Student: The target is a bacterial DUF1844 domain-containing protein.

Target sequence: MKKDSRPFDSAQGRPEAGDPRPKEPKLPPVDFTTFILSLASSVQVHLGLIANPATGKPEKNLELAKQTIDLLGLMEEKTKGNLTSDEGQILQHILHDLRIQFVEAKQ

Starting minibinder: MSEKIKKAWKIFEENPEEYYEEFKKIYEKYYLKYKGDKKKEPTKAEERALAAAVRFFFLIIMAQLLQ

The predicted pose of the binder on its target:
């Protein structure tokens, strides 16, 4: 026969009154750069540079790669004047590299 | 649910660290450089941002497979 643990634990000694953890956010807000990195990584999957999660293998899908690059370009246009300097530079450099990688993948 | 989507979830569940490492490489190339931070390893907050980015990446791949 099992003995119950006491449900009377020291709630009086529990840290509700002295919670040792600060009340900080556990997840950072999604920021623009992490979202752009996710899109860029999907382009690299479709360029065959990263293994496709659906197959476990590198596979080219140049139509999807181009469409996703064009989406990033649309986002650059629609966010013009609303990005920090760092965000704008990161997006510009990512687009530049992806476009070069796309041309190289077509060869 | 498409068999491609089920397969992708299985691969993600079995290999989350591999995709995290690929994102760390891209993150280090573009994100850390342009934030002006020269540290060699991400903070705990940055690790959580990378994990979120991997989850967004998987959602993006899933959505593209549905197209």
């Amino acid at each position: 026969m099992k003995k119950d643990s006491r449900p009377f634990d020291s709630a009086q000694g529990r840290p509700e009154a002295g919670d040792p953890r600060p009340k900080e956010p556990k997840l950072p807000p999604v920021d623009f750069t992490t979202f752009i990195l996710s899109l860029a990584s999907s382009v690299q999957v479709h360029l065959g540079l990263i293994a496709n999660p659906a197959t476990g293998k590198p596979e080219k899908n140049l139509e999807l790669a181009k469409q996703t690059i064009d989406l990033l370009g649309l986002m650059e246009e629609k966010t013009k004047g609303n990005l920090t300097s760092d965000e704008g530079q990161i997006l510009q450099h990512i687009l530049h590299d992806l476009r070069i990688q796309f041309v190289e993948a077509k060869q | 649910m498409s068999e491609k989507i089920k397969k992708a979830w299985k691969i993600f569940e079995e290999n989350p660290e591999e995709y995290y490492e690929e994102f760390k490489k891209i993150y280090e190339k573009y994100y850390l450089k342009y934030k002006g931070d020269k540290k060699k390893e991400p903070t705990k907050a940055e690790e959580r941002a990378l994990a979120a980015a991997v989850r967004f990446f998987f959602l993006i791949i899933m959505a593209q497979l549905l197209q």

Tutor: Every structure here, and every rise, fall or lack of change in binding, comes from computation rather than measurement.

Student: What happens with Y19→I + R48→Y + F57→I in the binder?

Tutor: Computed binding goes down. In the starting design, F57 lies against the target's S38, S41, S42, V45 and P53. Y19 also touches that proline and hydrogen-bonds to the backbone of target A51, while R48 only grazes target P28. The variant has no reliable pose, but losing the rings around the proline is a plausible cause. The starting design remains the baseline.

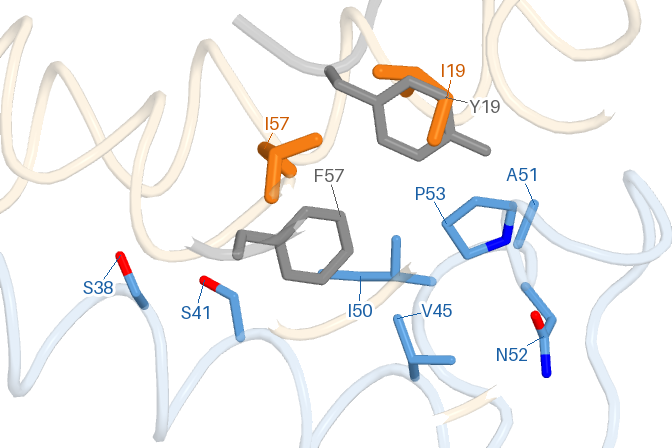
F57→I and Y19→I overlaid on the baseline pose near target S38, V45, A51 and P53, with old side chains gray, new ones orange and target residues blue. Only one of the repeated predictions is pictured each time, with dashes for its possible hydrogen bonds; some don't hold up in repeat predictions, and the text doesn't count them.

Student: And K7→Y + Y27→N + Q64→R?

Tutor: That also sends computed binding down. In the baseline, K7 touches target A54, Y27 rests on target L37, and Q64 hydrogen-bonds to target H46 and T68. Arginine may fit that polar site poorly, and asparagine offers the leucine little surface. The new pose is uncertain, though, and the effects cannot be separated.

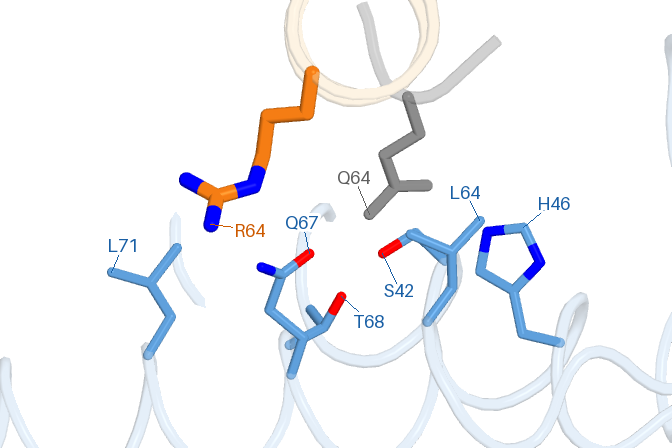
Q64→R overlaid on the baseline pose, with target H46, L64 and T68.

Student: What about Y30→S + A49→Y?

Tutor: Computed binding drops. Y30, on the binder's second helix, lies across the target's H93, I94 and D97 and hydrogen-bonds to the aspartate. Serine is probably too short to do the same. A49 only brushes target T34, and without a dependable pose it is unclear where a tyrosine there would go.

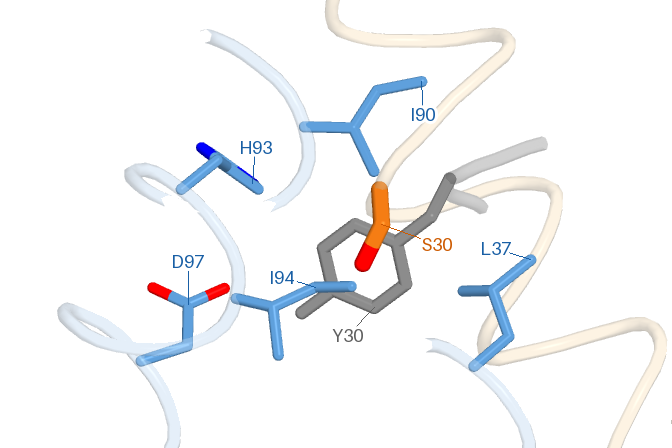
Y30→S beside target H93, I94 and D97.

Student: How does E22→Q + K29→R fare?

Tutor: Computed binding stays about level, and the baseline is kept. Glutamine at 22 skims target I50 just as glutamate does. R29 loses the salt bridge that K29 makes with target D97, while binder Y31 gains contact with target I90. This suggests that the salt bridge is dispensable, or easily offset.

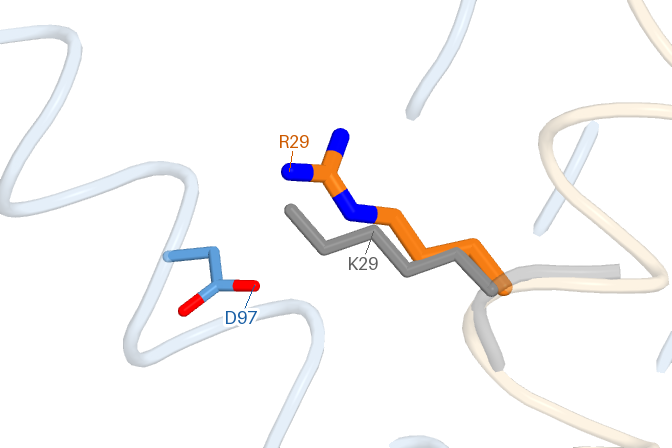
K29→R with target D97.

Student: What does Y34→A + F56→L do?

Tutor: Computed binding goes up. Alanine at 34 still touches target I90 but gives up the tyrosine's packing and hydrogen bond with target H93. On the third helix, position 56 trades target V30 for F35 and S38. Elsewhere, binder Y31 reaches target I90, Q64 shifts its packing from target L64 to H46, and K7 leaves target A54. Smaller side chains may let the helices settle better, though neither change can be credited alone. Both enter the baseline.

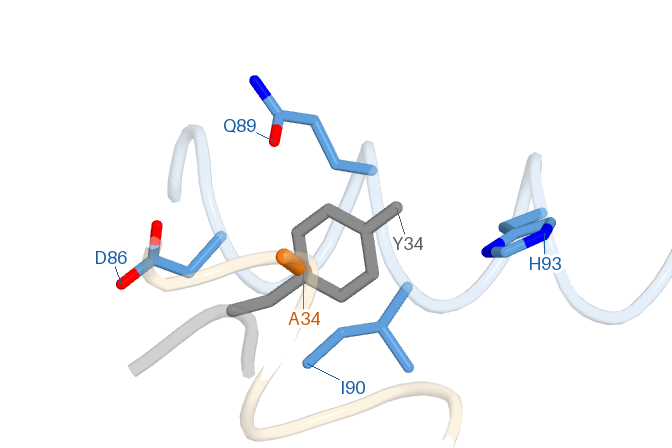
Y34→A near target I90 and H93.

Student: What about I11→L + I60→Q?

Tutor: Computed binding goes down sharply, with no trustworthy pose. In the baseline, I11 on the first helix touches target P53, and I60 sits against target S38 and L39. Leucine is a mild substitution, so the likelier cause is putting a polar amide where a hydrocarbon side chain covers the target helix.

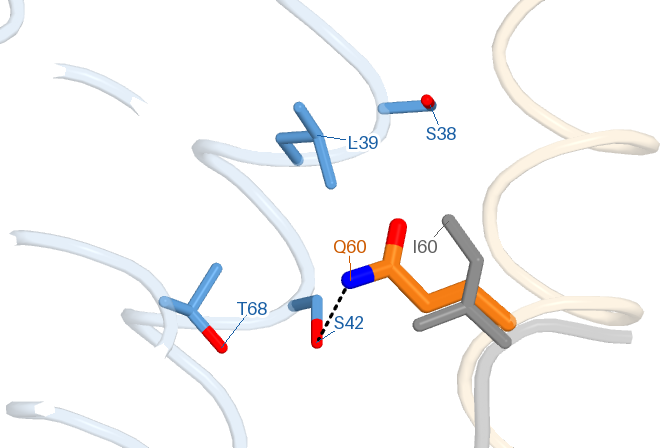
I60→Q beside target S38, L39 and S42.

Student: And I11→L + F23→L + K33→L?

Tutor: This variant lowers computed binding. The baseline's F23 spans target L37, S38 and S41, whereas K33 has no stable partner. Leucine at 23 may cover that patch less well than a ring. The variant cannot be placed reliably, so an effect of L11 near target P53 also remains possible.

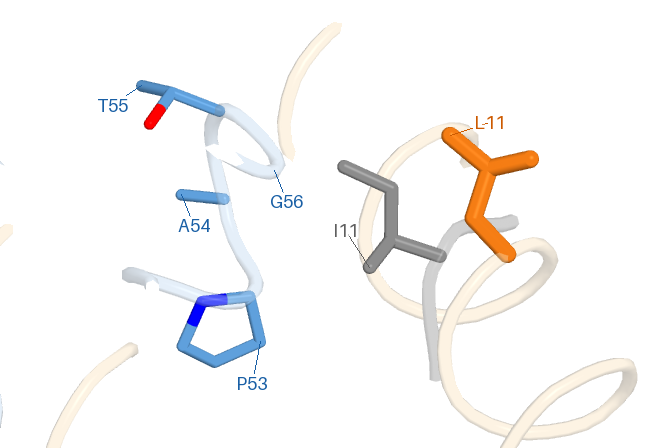
I11→L overlaid on the baseline pose near target P53 and A54.

Student: What comes of A49→K + I60→Q?

Tutor: A large fall in computed binding. A49 has only glancing contact with target P29 and T34, and the new contacts are uncertain. This variant shares I60→Q with the earlier steep drop, which strengthens the suspicion that target S38 and L39 favor a nonpolar partner at 60.

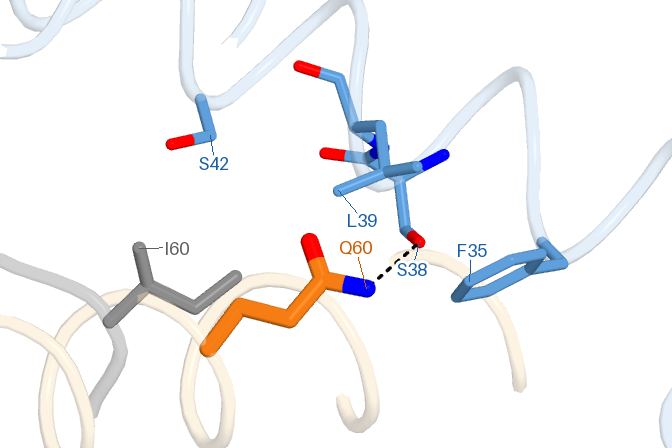
I60→Q with target F35, S38, L39 and S42.

Student: How about Y31→S + I61→A?

Tutor: Computed binding goes far down. Y31 hydrogen-bonds to the backbone of target T33 and leans on that residue and target I90. I61 fits against target S42, V45 and P53. No clear pose emerges, but both replacements are much shorter and would probably leave gaps in separate parts of the interface.

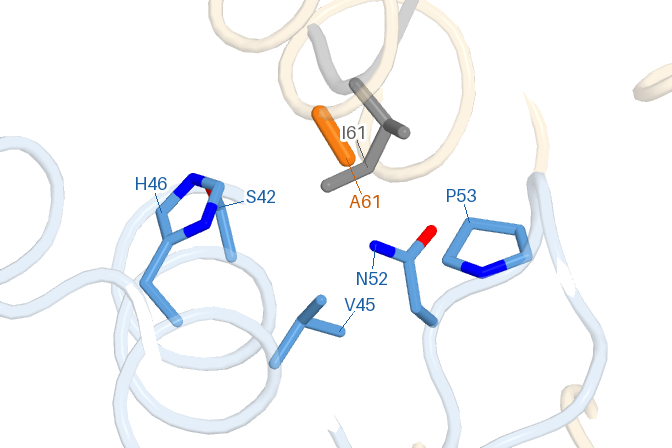
I61→A among target S42, V45 and P53.

Student: What happens with E22→D + E46→H?

Tutor: Computed binding falls steeply. E22 hardly reaches target I50, E46 has no lasting contact, and the variant has no reliable pose. The contacts do not explain a loss this large.

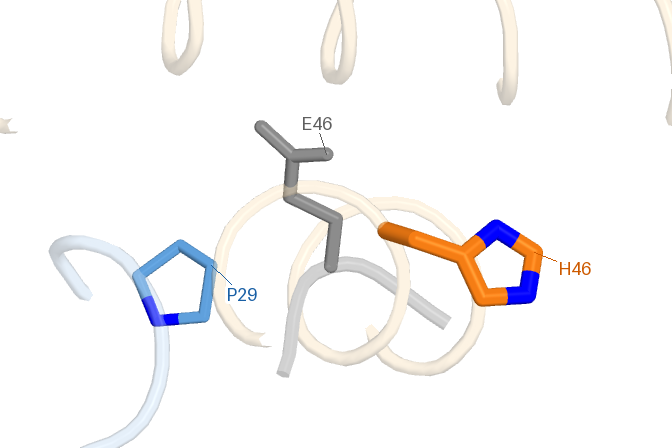
E46→H overlaid on the baseline pose near target P29.

Student: And A34→Y + L56→W?

Tutor: Computed binding goes down. The restored tyrosine touches target I90 and D86 and hydrogen-bonds to the aspartate. Tryptophan keeps the leucine's contact with target F35 but loses target S38. An added hydrogen bond therefore does not guarantee a predicted gain, and bulk seems unwelcome at one or both positions.

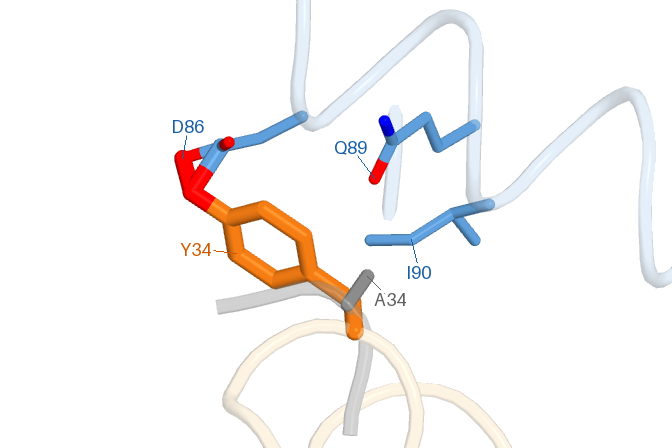
A34→Y beside target D86, Q89 and I90.

Student: What does F23→L + A34→N + I60→R give?

Tutor: Much lower computed binding, and no dependable pose. All three original residues make nonpolar contacts: F23 around target L37, A34 with target I90, and I60 with target S38 and L39. Burying arginine's charge at 60 could be especially costly, although the other changes may contribute.

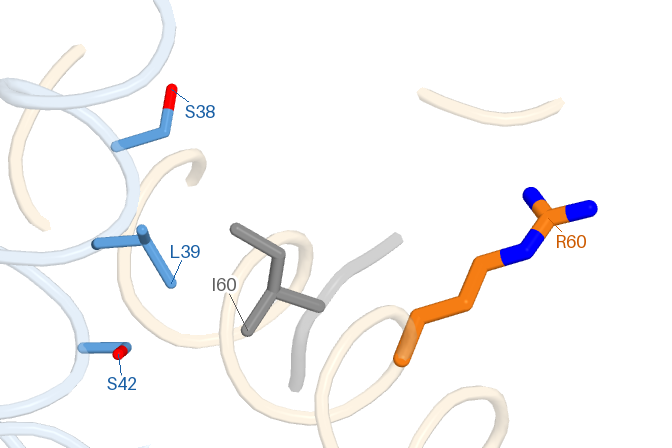
I60→R overlaid on the baseline pose, with target S38, L39 and S42.

Student: What about A49→V + F57→Y?

Tutor: Computed binding goes down a long way. A49 is peripheral, but F57 is nestled among the target's serines, V45 and P53. Tyrosine adds only a hydroxyl, yet a snug site may have neither room nor a bonding partner for it. That is an inference, since the pose is unresolved and valine arrives too.

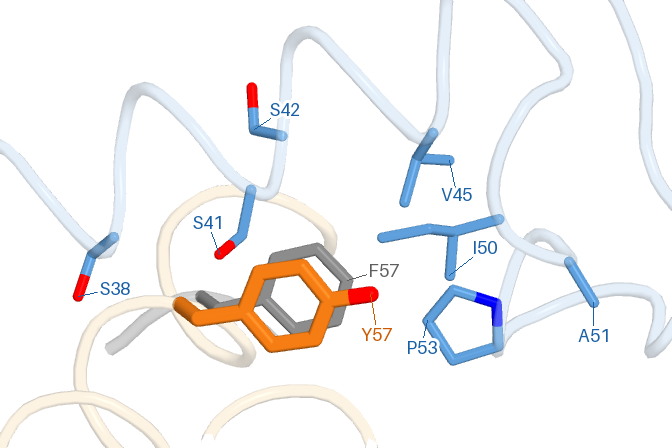
F57→Y among target S38, S41, S42, V45 and P53.

Student: And F23→Y + A34→Y + F57→Y?

Tutor: Again computed binding drops heavily, with no convincing pose. F23 and F57 both meet target S38 and S41 in the baseline, so the variant adds hydroxyls to a closely packed area, along with bulk near target I90. The recurrence of F57→Y suggests that a serine-lined surface need not favor a more polar ring.

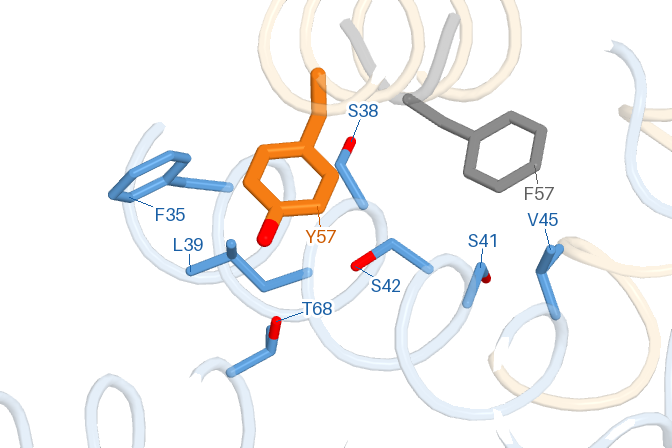
F57→Y overlaid on the baseline pose near target S38, S41, S42 and V45.

Student: How does E22→I + E28→K + A49→K turn out?

Tutor: It raises computed binding and becomes the baseline. I22 packs against target I50, which glutamate only skims, and K49 forms a salt bridge with target D31. Position 28 has no steady contact before or after. Either new interaction could help, as could the more positive overall charge. Since A49→K is acceptable here, I60→Q looks the likelier problem in their earlier pairing.

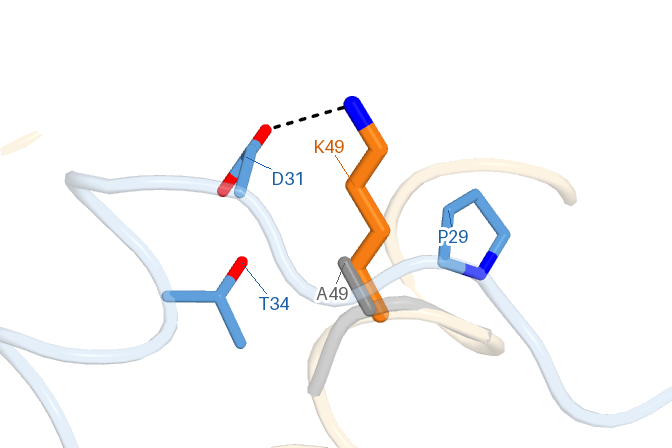
A49→K with target P29, D31 and T34.

Student: What about I11→L + M62→I?

Tutor: Computed binding goes up, and both changes are carried forward. L11 touches target P53 as isoleucine does, and neither side chain at 62 holds a target contact, so the contacts leave the gain unexplained. It does suggest that the earlier losses involving I11→L owe more to the accompanying changes.

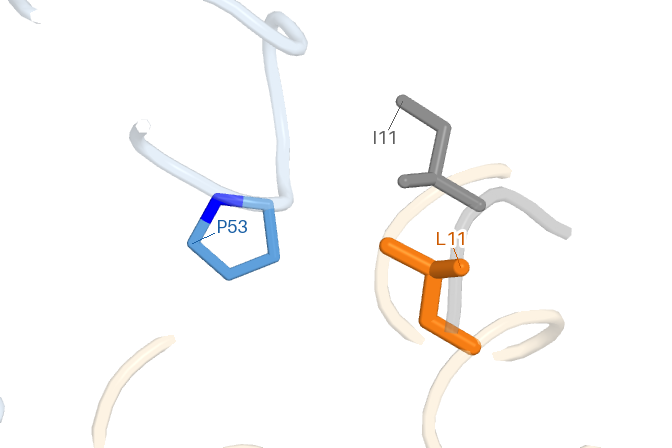
I11→L beside target P53, with the earlier binder overlaid on the variant's pose.

Student: And R55→I + I60→Q + I61→Q?

Tutor: Computed binding plunges. Both glutamines hydrogen-bond to target S42, but position 60 loses its packing against target S38 and L39, and 61 keeps target P53 while losing V45. Position 55 stays out of contact. Binder L11 also leaves target P53, and Y31 loses its bond to target T33 and its contact with target I94. The new hydrogen bonds apparently cannot repay the lost packing.

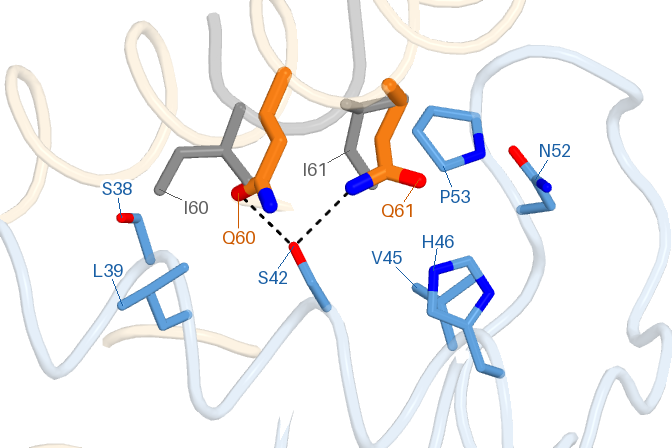
I60→Q and I61→Q near target S38, L39, S42, V45 and P53.

Student: What does L50→I + A51→K + A52→L do?

Tutor: Computed binding rises, making this the baseline. Position 52 moves from target P28 to T34, so leucine now rests on the target helix. Position 50 gives up a faint contact with target L37, and 51 has no steady partner either way. Meanwhile, binder L56 loses target F35 and S38. The new packing at 52 may help, but no variant isolates it.

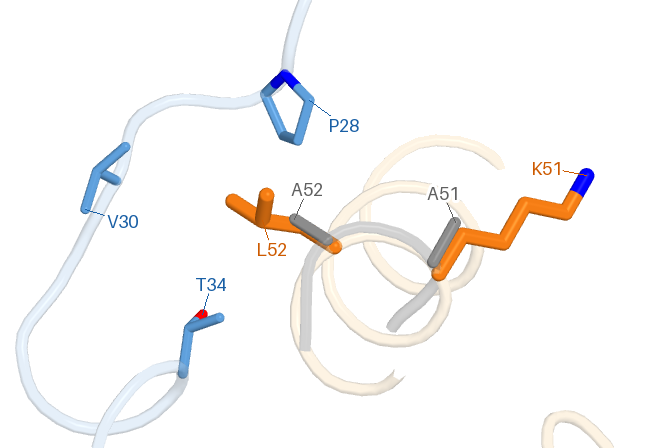
A52→L and A51→K with target P28, V30 and T34.

Student: How about Y31→D + I60→Q?

Tutor: Computed binding goes down, so the baseline stands. Aspartate loses the tyrosine's backbone hydrogen bonds to target T33 and L37 and its packing with target T33, I90 and I94. Q60 stays against target S38 and L39 and even hydrogen-bonds to both. Target L37 gains binder Y30 but loses F23 and I26, and binder K7 stops packing against target T55. Glutamine can evidently fit at 60 in this model, so the missing tyrosine may account for much of the drop.

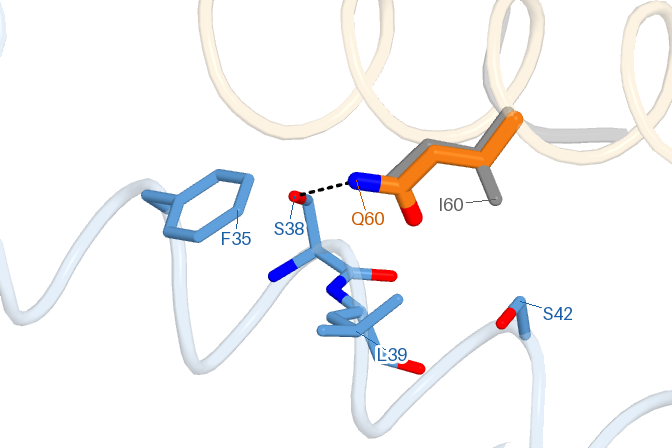
I60→Q beside target F35, S38, L39 and S42.

Student: Which design comes out best overall?

Tutor: The one carrying I11→L + E22→I + E28→K + Y34→A + A49→K + L50→I + A51→K + A52→L + F56→L + M62→I. Its computed binding is far above that of the start, and its interface is predicted with confidence.

Final sequence: MSEKIKKAWKLFEENPEEYYEIFKKIYKKYYLKAKGDKKKEPTKAEERKIKLAVRLFFLIIIAQLLQ

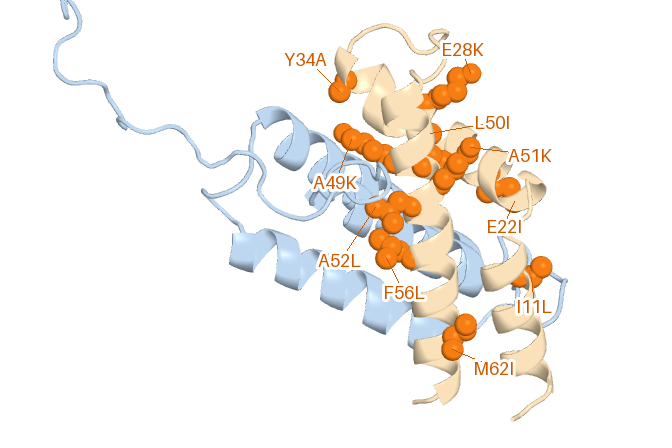
The final complex, with the target pale blue, the binder pale orange and side chains that differ from the start as orange spheres.

Student: So what does this target want from a binder?

Tutor: The predictions favor a nonpolar core against the target helix from L37 to V45, despite its serines. The binder supplies this with phenylalanines at 23 and 57 and isoleucines at 60 and 61. Its L11, Y19 and F58 help surround target P53 in the nearby loop. Tyrosines at binder 30 and 31 combine packing along the target helix from I90 to D97 with hydrogen bonds, and Q64 offers a polar partner to target H46.

Around that core, the favored design has aliphatic side chains at 22 and 52, lysine at 49 facing target D31, and modest side chains at 34 and 56. These arrive in groups, so their individual value is less certain. The predictions argue against shortening the core side chains or the tyrosines at 19, 30 and 31, adding a hydroxyl at 57, or placing polar or charged residues at 60 and 61, even when a new hydrogen bond results.